Student: The target is phosphoribosylglycinamide formyltransferase from an Acidobacteriota bacterium, possibly just one domain: MSKLQKSEEREERVLAKLREICLALPGAREVRTWGHPTFQAGKKSFAVLEQYNGHLCICFKATLALQQLLIEDPRFFKSPYIGHQGWVSLIADRRPNWKEVQRLVRESHSLVSLFKPRSRMA

The starting design is an 88-residue minibinder: NEEEEAEEEVEDLDIDEIILQVHQILIRVDEKGDGNEEIKKMIEKLLKLSKKFYEAEEKGDEEEVEKLEKEIIKEFKELLKPIKEEEQ

In silico complex, binder last:
């Protein structure tokens, strides 16, 4: 089994688990945005699965305070370009702690469900 | 057609969602290795605008926020045209 095929199988397993967690949340739906599995509550994204710098990453939104705490652990890093919003990336190359992911994703869902849009363009 | 649909979708998004999509586009462009220098410059411009937008928002500068929102939306619409492989 090639290295590429192993990577694809890991991504499929991680995605299946992430779907289970995300789609159990109120109003959650899965879309693909620019090829990335993305989970939304209404029009707000709260979790993304992506490849970044050769790592499989579970991305979720956090408060800026929680983001600062999480990134002290090398498994987490501030999501590039979107970190100002509170996005955090968790390296999932090895099996993640799914209880931890569930808590973080639930909090992300809660944050975006309470978020009021900047609707000056509406 | 596709251009019209993309423009309608952008008008429904807030800035946070636009910048998330810009991030995803950058990853996709880098992954394909089909890096059009013009597209990369447009992405860089959008990321710089987003930084200014969040700084203005933090300062409560409502006039600058409104200006930057309009600029970001305009530039994102322009970015979508070449990526969708449509005529310019």
């Amino acid at each position: 089994m090639s290295k590429l095929q192993k990577s694809e199988e890991r991504e499929e397993r991680v995605l299946a688990k992430l779907r289970e967690i995300c789609l159990a949340l109120p109003g959650a739906r899965e879309v693909r945005t620019w090829g990335h599995p993305t989970f939304q509550a209404g029009k707000k994204s709260f979790a993304v699965l992506e490849q970044y710098n050769g790592h499989l990453c579970i991305c979720f939104k956090a408060t800026l305070a929680l983001q600062q705490l999480l990134i002290e652990d090398p498994r987490f890093f501030k999501s590039p370009y979107i970190g100002h919003q509170g996005w955090v990336s968790l390296i999932a190359d090895r099996r993640p702690n799914w209880k931890e992911v569930q808590r973080l994703v639930r909090e992300s869902h809660s944050l975006v469900s309470l978020f009021k849009p900047r609707s000056r363009m509406a | 057609n596709e251009e019209e649909e993309a423009e309608e979708e952008v008008e429904d998004l807030d800035i946070d969602e636009i910048i998330l999509q810009v991030h995803q586009i950058l990853i996709r462009v880098d992954e394909k290795g089909d890096g059009n220098e013009e597209i990369k410059k447009m992405i860089e411009k959008l990321l710089k605008l987003s930084k200014k937008f969040y700084e203005a928002e933090e300062k409560g500068d409502e006039e600058e926020v409104e200006k930057l929102e309009k600029e970001i939306i305009k530039e994102f619409k322009e970015l979508l045209k070449p990526i969708k492989e449509e005529e310019q």

Where do they meet?

Tutor: The binder's second helix lies across target strands bearing Thr33, His36, Thr38 and Glu50, between loops carrying Trp34 and Tyr81. Its third helix reaches the target's His84, Gln85 and Arg118. All structures and binding changes here are computed, with nothing measured at the bench. Each candidate substitutes binder residues in the incumbent, the best design so far.

Student: Say what p.Gln24Val/p.Lys84Ile does to the interaction.

Tutor: It is predicted to loosen it. Binder Gln24 hydrogen-bonds to target Thr33 and Thr38 and touches Trp34. Valine loses all that, though it still rests against Thr33 and His36. Binder Ile84 only grazes Trp34. The lost hydrogen bonds are the likelier cause, but the substitutions come together.

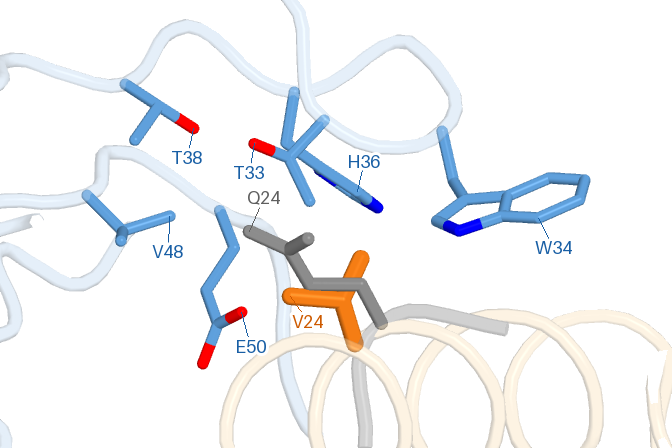
p.Gln24Val near target Thr33, Trp34, His36 and Thr38, with the old side chain gray, the new orange and target residues blue. In every panel, a dashed line is a polar contact in that particular model; the text goes by what most predictions agree on, which may be fewer bonds.

Student: True or false: p.Leu20Tyr/p.Gln24Met would boost affinity.

Tutor: False; predicted affinity falls sharply. No reliable pose emerges, so the new contacts are unknown. Tyrosine may crowd the spot where binder Leu20 meets target Val48 and Trp87, and methionine cannot reproduce Gln24's hydrogen bonds.

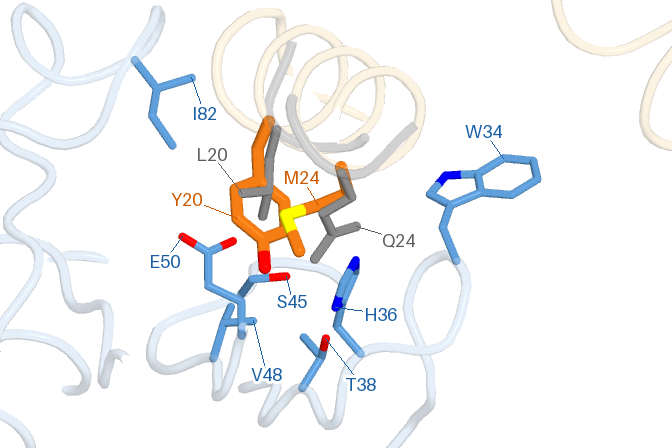
p.Leu20Tyr and p.Gln24Met near target Trp34, His36, Thr38 and Val48.

Student: If the p.Glu31Asn/p.Ile43Ala variant were made, would it lose grip?

Tutor: No, its modelled grip tightens, and it becomes the incumbent. Binder Glu31 has no lasting contact, whereas asparagine can donate a hydrogen bond and makes one with the backbone of target Gln51. Binder position 43 stays off the interface, though an indirect contribution is possible.

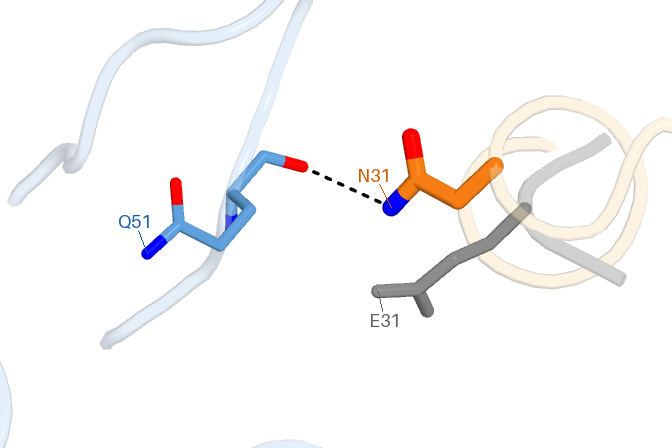
p.Glu31Asn beside target Gln51.

Student: Would p.Tyr54Asn strengthen the binder's grip?

Tutor: No, predicted binding stays roughly level, so the incumbent stands. Binder Tyr54 lies against target His84 and Gln85, hydrogen-bonding to the latter; asparagine hardly reaches either. Binder Ile19, Ser50 and Lys51 pick up contacts there, perhaps compensating.

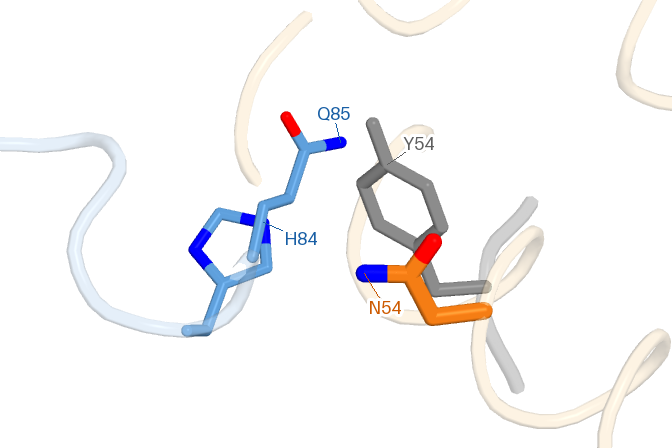
p.Tyr54Asn beside target His84 and Gln85.

Student: What's the binding verdict on p.Ile27Asn/p.Glu69Asp?

Tutor: Favorable: stronger predicted binding, and both are kept. Binder position 27 trades packing against target His36 and Tyr52 for hydrogen bonds to His36 and the Gln51 backbone. Binder Asp69 forms a salt bridge with target Arg120 that glutamate lacks, and binder Leu13 and Ile73 also engage that arginine. Either patch could account for the gain.

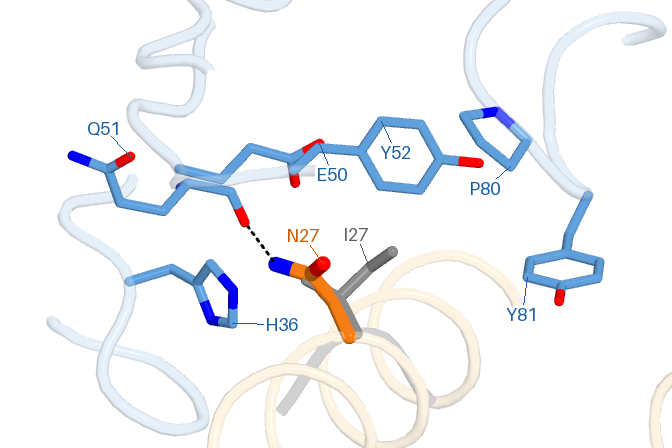
p.Ile27Asn near target His36, Gln51 and Tyr52.

Student: Say what p.His23Tyr/p.Lys70Arg does to the interaction.

Tutor: The prediction is a tighter interaction, making this the incumbent. Like histidine, binder Tyr23 hydrogen-bonds to target Glu50 and contacts Pro80, Tyr81 and Ile82. It gives up a bond to the Pro80 backbone but adds packing against Glu50. The larger ring plausibly fits better, since binder position 70 has no stable contact either way, but neither substitution is tested alone.

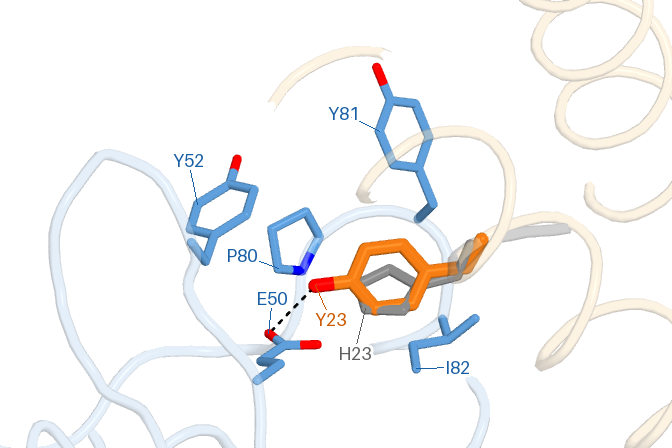
p.His23Tyr among target Glu50, Pro80, Tyr81 and Ile82.

Student: True or false: p.Lys84Ala would raise affinity.

Tutor: False; computed affinity stays level, and the incumbent remains. Neither side chain holds a target contact. Binder Lys84 looks dispensable, which adds suspicion to valine at 24 in the first candidate.

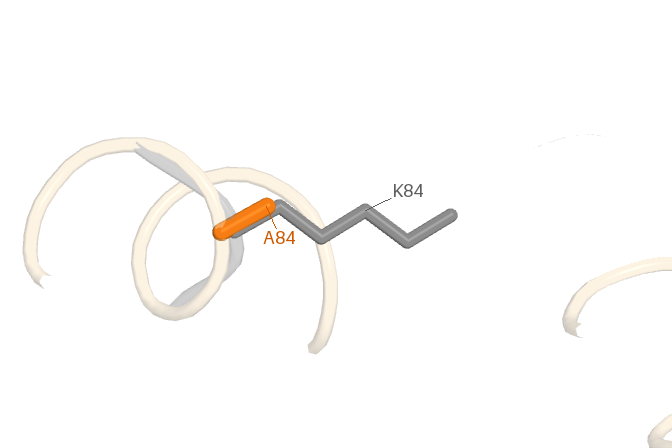
p.Lys84Ala, with no target residue close enough to draw.

Student: Would a p.Gln21Leu variant lose grip?

Tutor: Yes, its predicted grip loosens greatly. Binder Gln21 both hydrogen-bonds to target Trp34 and packs against it; leucine touches Thr33 instead. Binder Gln24 also loses Trp34, and Asn27 loses its bond to target His36. The amide seems to help seat the whole helix.

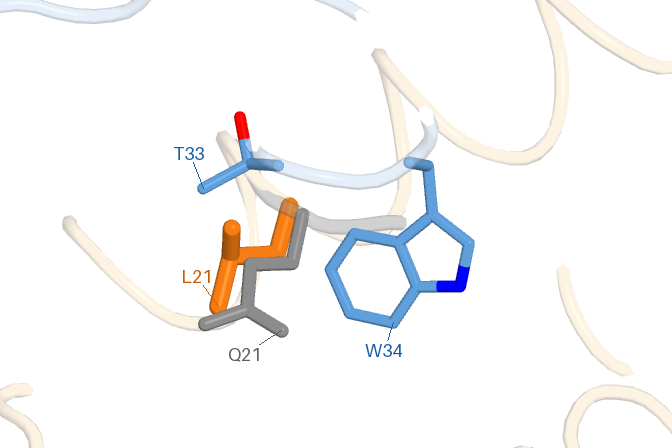
p.Gln21Leu beside target Thr33 and Trp34.

Student: Would p.Leu26His/p.Glu66Asp strengthen the grip?

Tutor: No, modelled binding hardly moves, and neither is kept. Binder Leu26 rests on target Tyr81, which histidine only brushes. Shortening binder Glu66 removes a faint contact with target Met121. Neither contact appears decisive.

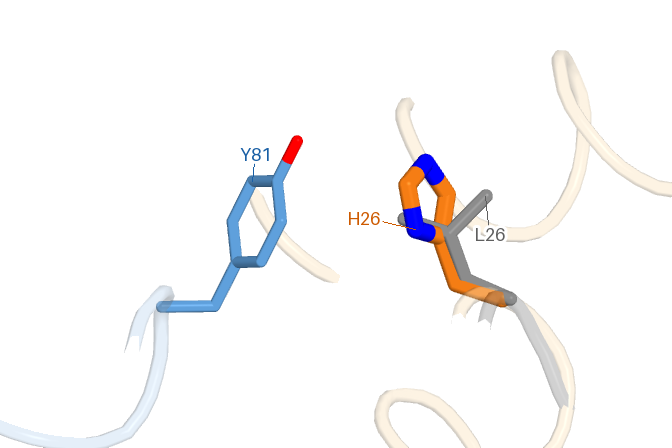
p.Leu26His beside target Tyr81.

Student: What's the verdict on p.Leu13Ile/p.Ile73Val?

Tutor: Indifferent: no real change is predicted, so the incumbent stays. Binder position 13 bonds to target Arg120 through its backbone, which isoleucine preserves. Binder Val73, though smaller than isoleucine, still lies against that arginine.

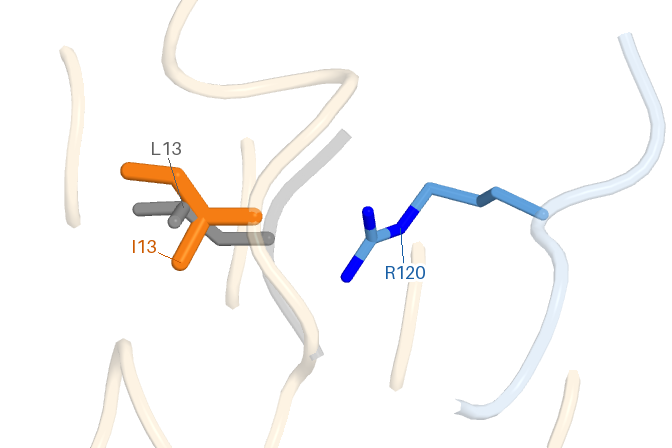
p.Leu13Ile beside target Arg120.

Student: Say what p.Leu26His/p.Ser50Gly does to the interaction.

Tutor: Nothing notable in the prediction, and the incumbent holds. This time binder His26 packs against target Tyr81 as leucine does. Glycine removes only binder Ser50's glancing contact with target His84, apparently a small sacrifice.

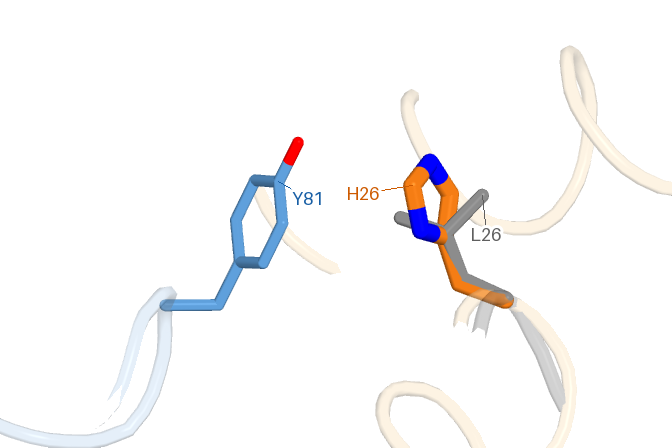
p.Leu26His with target Tyr81.

Student: True or false: p.Leu13Ile/p.Leu80Tyr would boost affinity.

Tutor: False; expected affinity drops steeply. Binder Ile13 keeps the backbone bond to target Arg120 and is tolerated in the earlier pair, so suspicion falls on Tyr80. Yet it contacts target Trp34 just as leucine does. The contacts don't explain the loss; the extra bulk may disturb the binder's own packing.

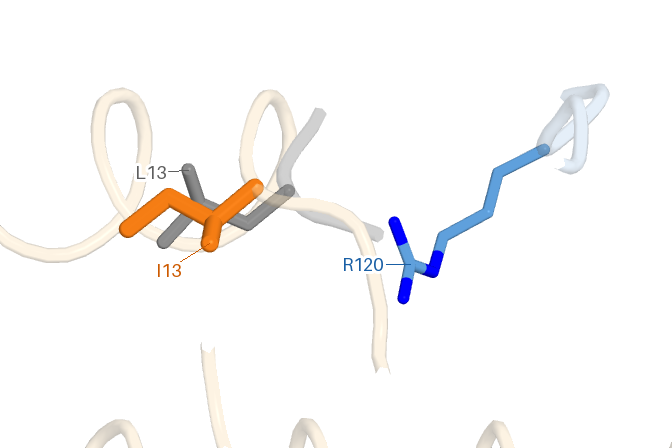
p.Leu13Ile with target Arg120.

Student: If the p.Leu47Asp/p.Phe53Gln variant were made, would it lose grip?

Tutor: Yes, by a wide margin in the model. Binder Asp47 still touches target Tyr81, but puts a charge where leucine offers a nonpolar surface. Binder Gln53 replaces phenylalanine's packing against target Arg118 with a hydrogen bond. The binder also loses backbone bonds to target Arg120 and Asn27's bond to His36. Removing two hydrophobic side chains may unsettle the helical bundle.

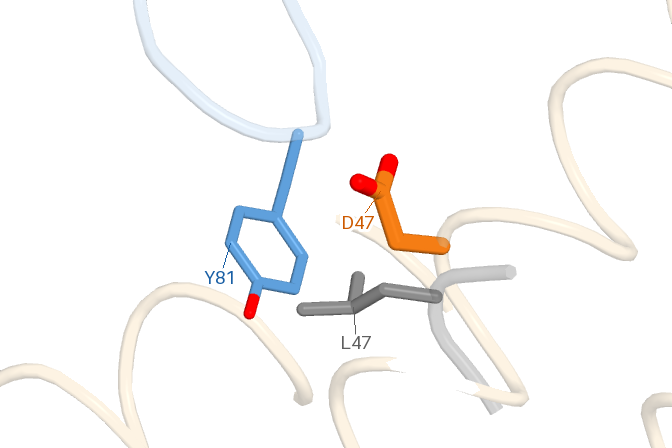
p.Leu47Asp beside target Tyr81.

Student: Would p.Glu3Ala strengthen the grip?

Tutor: Yes, predicted binding strengthens, and this becomes the incumbent. Binder Glu3 has no persistent contact, and alanine merely skims target Trp34. Neighboring binder Glu2, however, now packs against Trp34 and hydrogen-bonds to its backbone. A small, uncharged, helix-friendly residue may let the first helix settle closer.

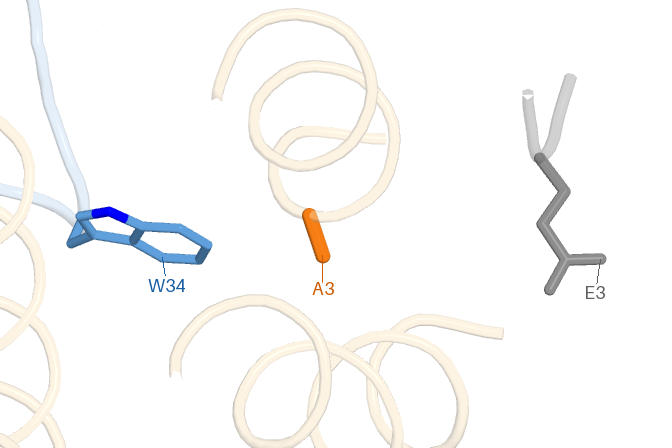
p.Glu3Ala near target Trp34, with the old binder laid onto the new pose.

Student: What's the binding verdict on p.Tyr54Phe/p.Glu66Asp?

Tutor: Indifferent: computed binding is similar, and neither is adopted. Binder Phe54 keeps the packing against target His84 and Gln85, without tyrosine's hydrogen bond. Binder Asp66 and Glu62 gain salt bridges to target Arg118 while Asp14 and Asp16 lose theirs, so the arginine seems simply to swap partners.

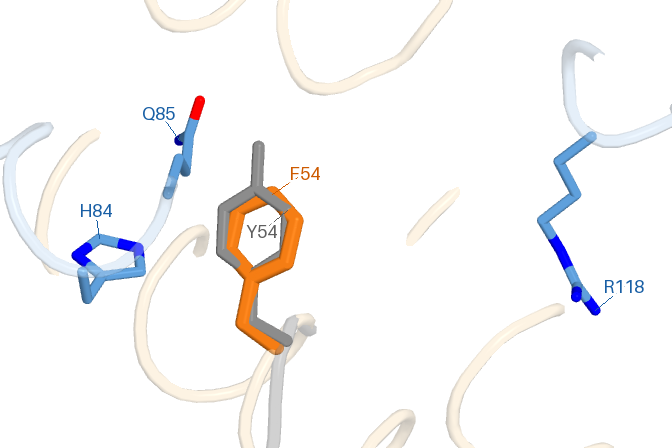
p.Tyr54Phe near target His84, Gln85 and Arg118.

Student: Say what p.Glu11Gln does to the interaction.

Tutor: The modelled interaction holds, as does the incumbent. Binder position 11 bonds to target Arg120 through its backbone before and after, which probably explains why its charge matters little.

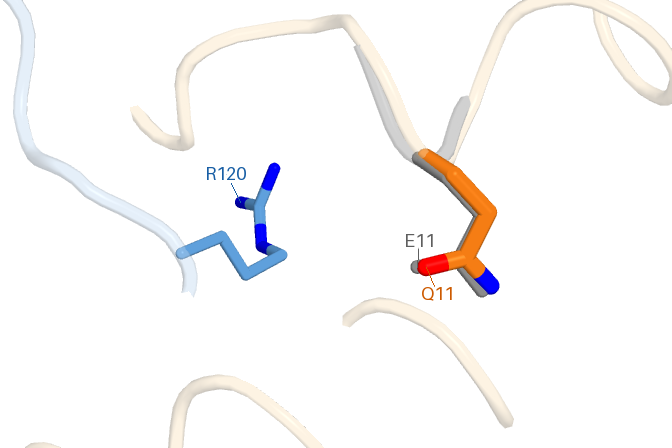
p.Glu11Gln beside target Arg120.

Student: True or false: p.Gln21Leu/p.Asn27Leu would raise affinity.

Tutor: False; predicted affinity is far lower. Binder Leu21 touches target Thr33 and Trp34 but lacks glutamine's hydrogen bond. Binder Leu27 packs against target Glu50 and Tyr52, losing the bonds to His36 and Gln51. Since p.Gln21Leu alone causes a large drop, the share due to Leu27 is unclear.

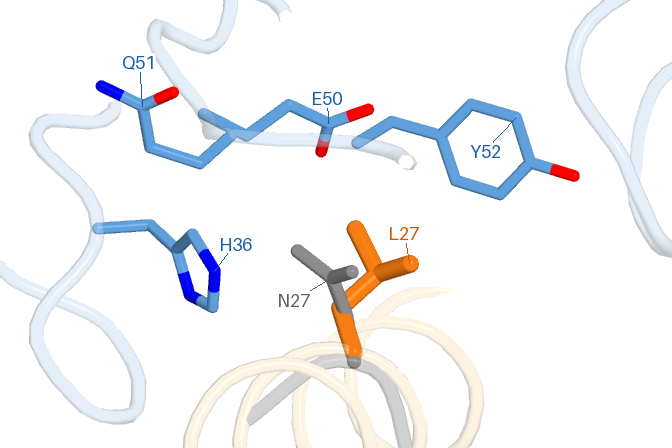
p.Asn27Leu near target His36, Glu50, Gln51 and Tyr52.

Student: Would a p.Asp14Glu/p.Tyr54Phe variant lose grip?

Tutor: No, its predicted grip is about the same, and the incumbent stays. Binder Glu14 keeps aspartate's bond to the backbone of target Arg118 and adds contact with Pro117, but loses the salt bridge. Binder Phe54 again packs against target His84 and Gln85 without hydrogen-bonding, so the hydroxyl appears optional.

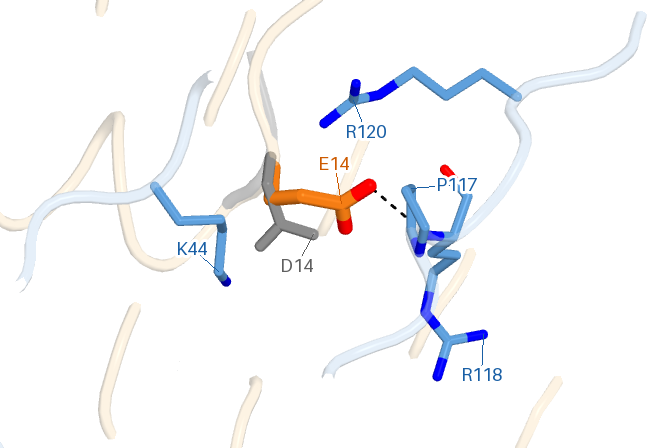
p.Asp14Glu near target Pro117, Arg118 and Arg120.

Student: Which design comes out best overall?

Tutor: The one carrying p.Glu3Ala/p.His23Tyr/p.Ile27Asn/p.Glu31Asn/p.Ile43Ala/p.Glu69Asp/p.Lys70Arg. Its interface is confidently modelled, and its predicted binding is far stronger than the starting design's.

Its sequence is: NEAEEAEEEVEDLDIDEIILQVYQILNRVDNKGDGNEEIKKMAEKLLKLSKKFYEAEEKGDEEEVEKLDREIIKEFKELLKPIKEEEQ

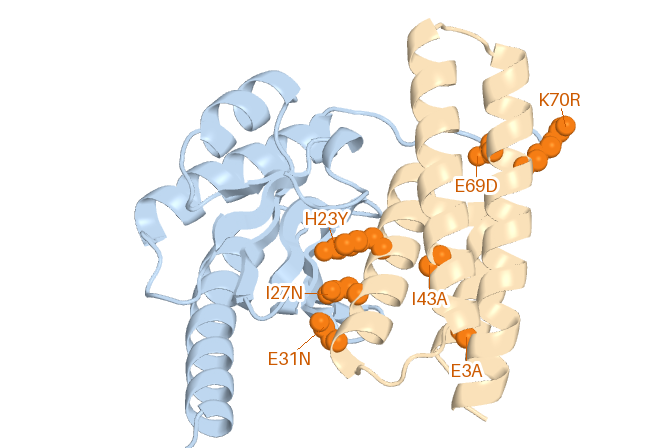
The whole final complex, with the target pale blue, the binder pale orange and side chains that differ from the start as orange spheres.

Student: So what does this target want from a binder?

Tutor: The predictions favor a central helix with well-placed amides. Binder Gln21, bonding to target Trp34, has the clearest support. Evidence from paired substitutions favors Gln24 for target Thr33 and Thr38, Asn27 for His36 and the Gln51 backbone, Asn31 for that same backbone, and Tyr23 between Glu50 and the Tyr81 loop.

Around these, they favor leucines at binder positions 20, 47 and 80, facing target Trp87, Tyr81 and Trp34 respectively, along with Phe53 against target Arg118 and a small residue at binder position 3. Acidic side chains such as binder Asp16 and Asp69 complement target Lys44, Lys61, Arg118 and Arg120, though individual bridges to Arg118 look exchangeable. Binder positions 11, 13, 14, 26 and 54 tolerate the alternatives tried.

The predictions argue against replacing Gln21 or Gln24 with hydrophobic residues, enlarging Leu20 or Leu80 to tyrosine, and making positions 47 and 53 polar together.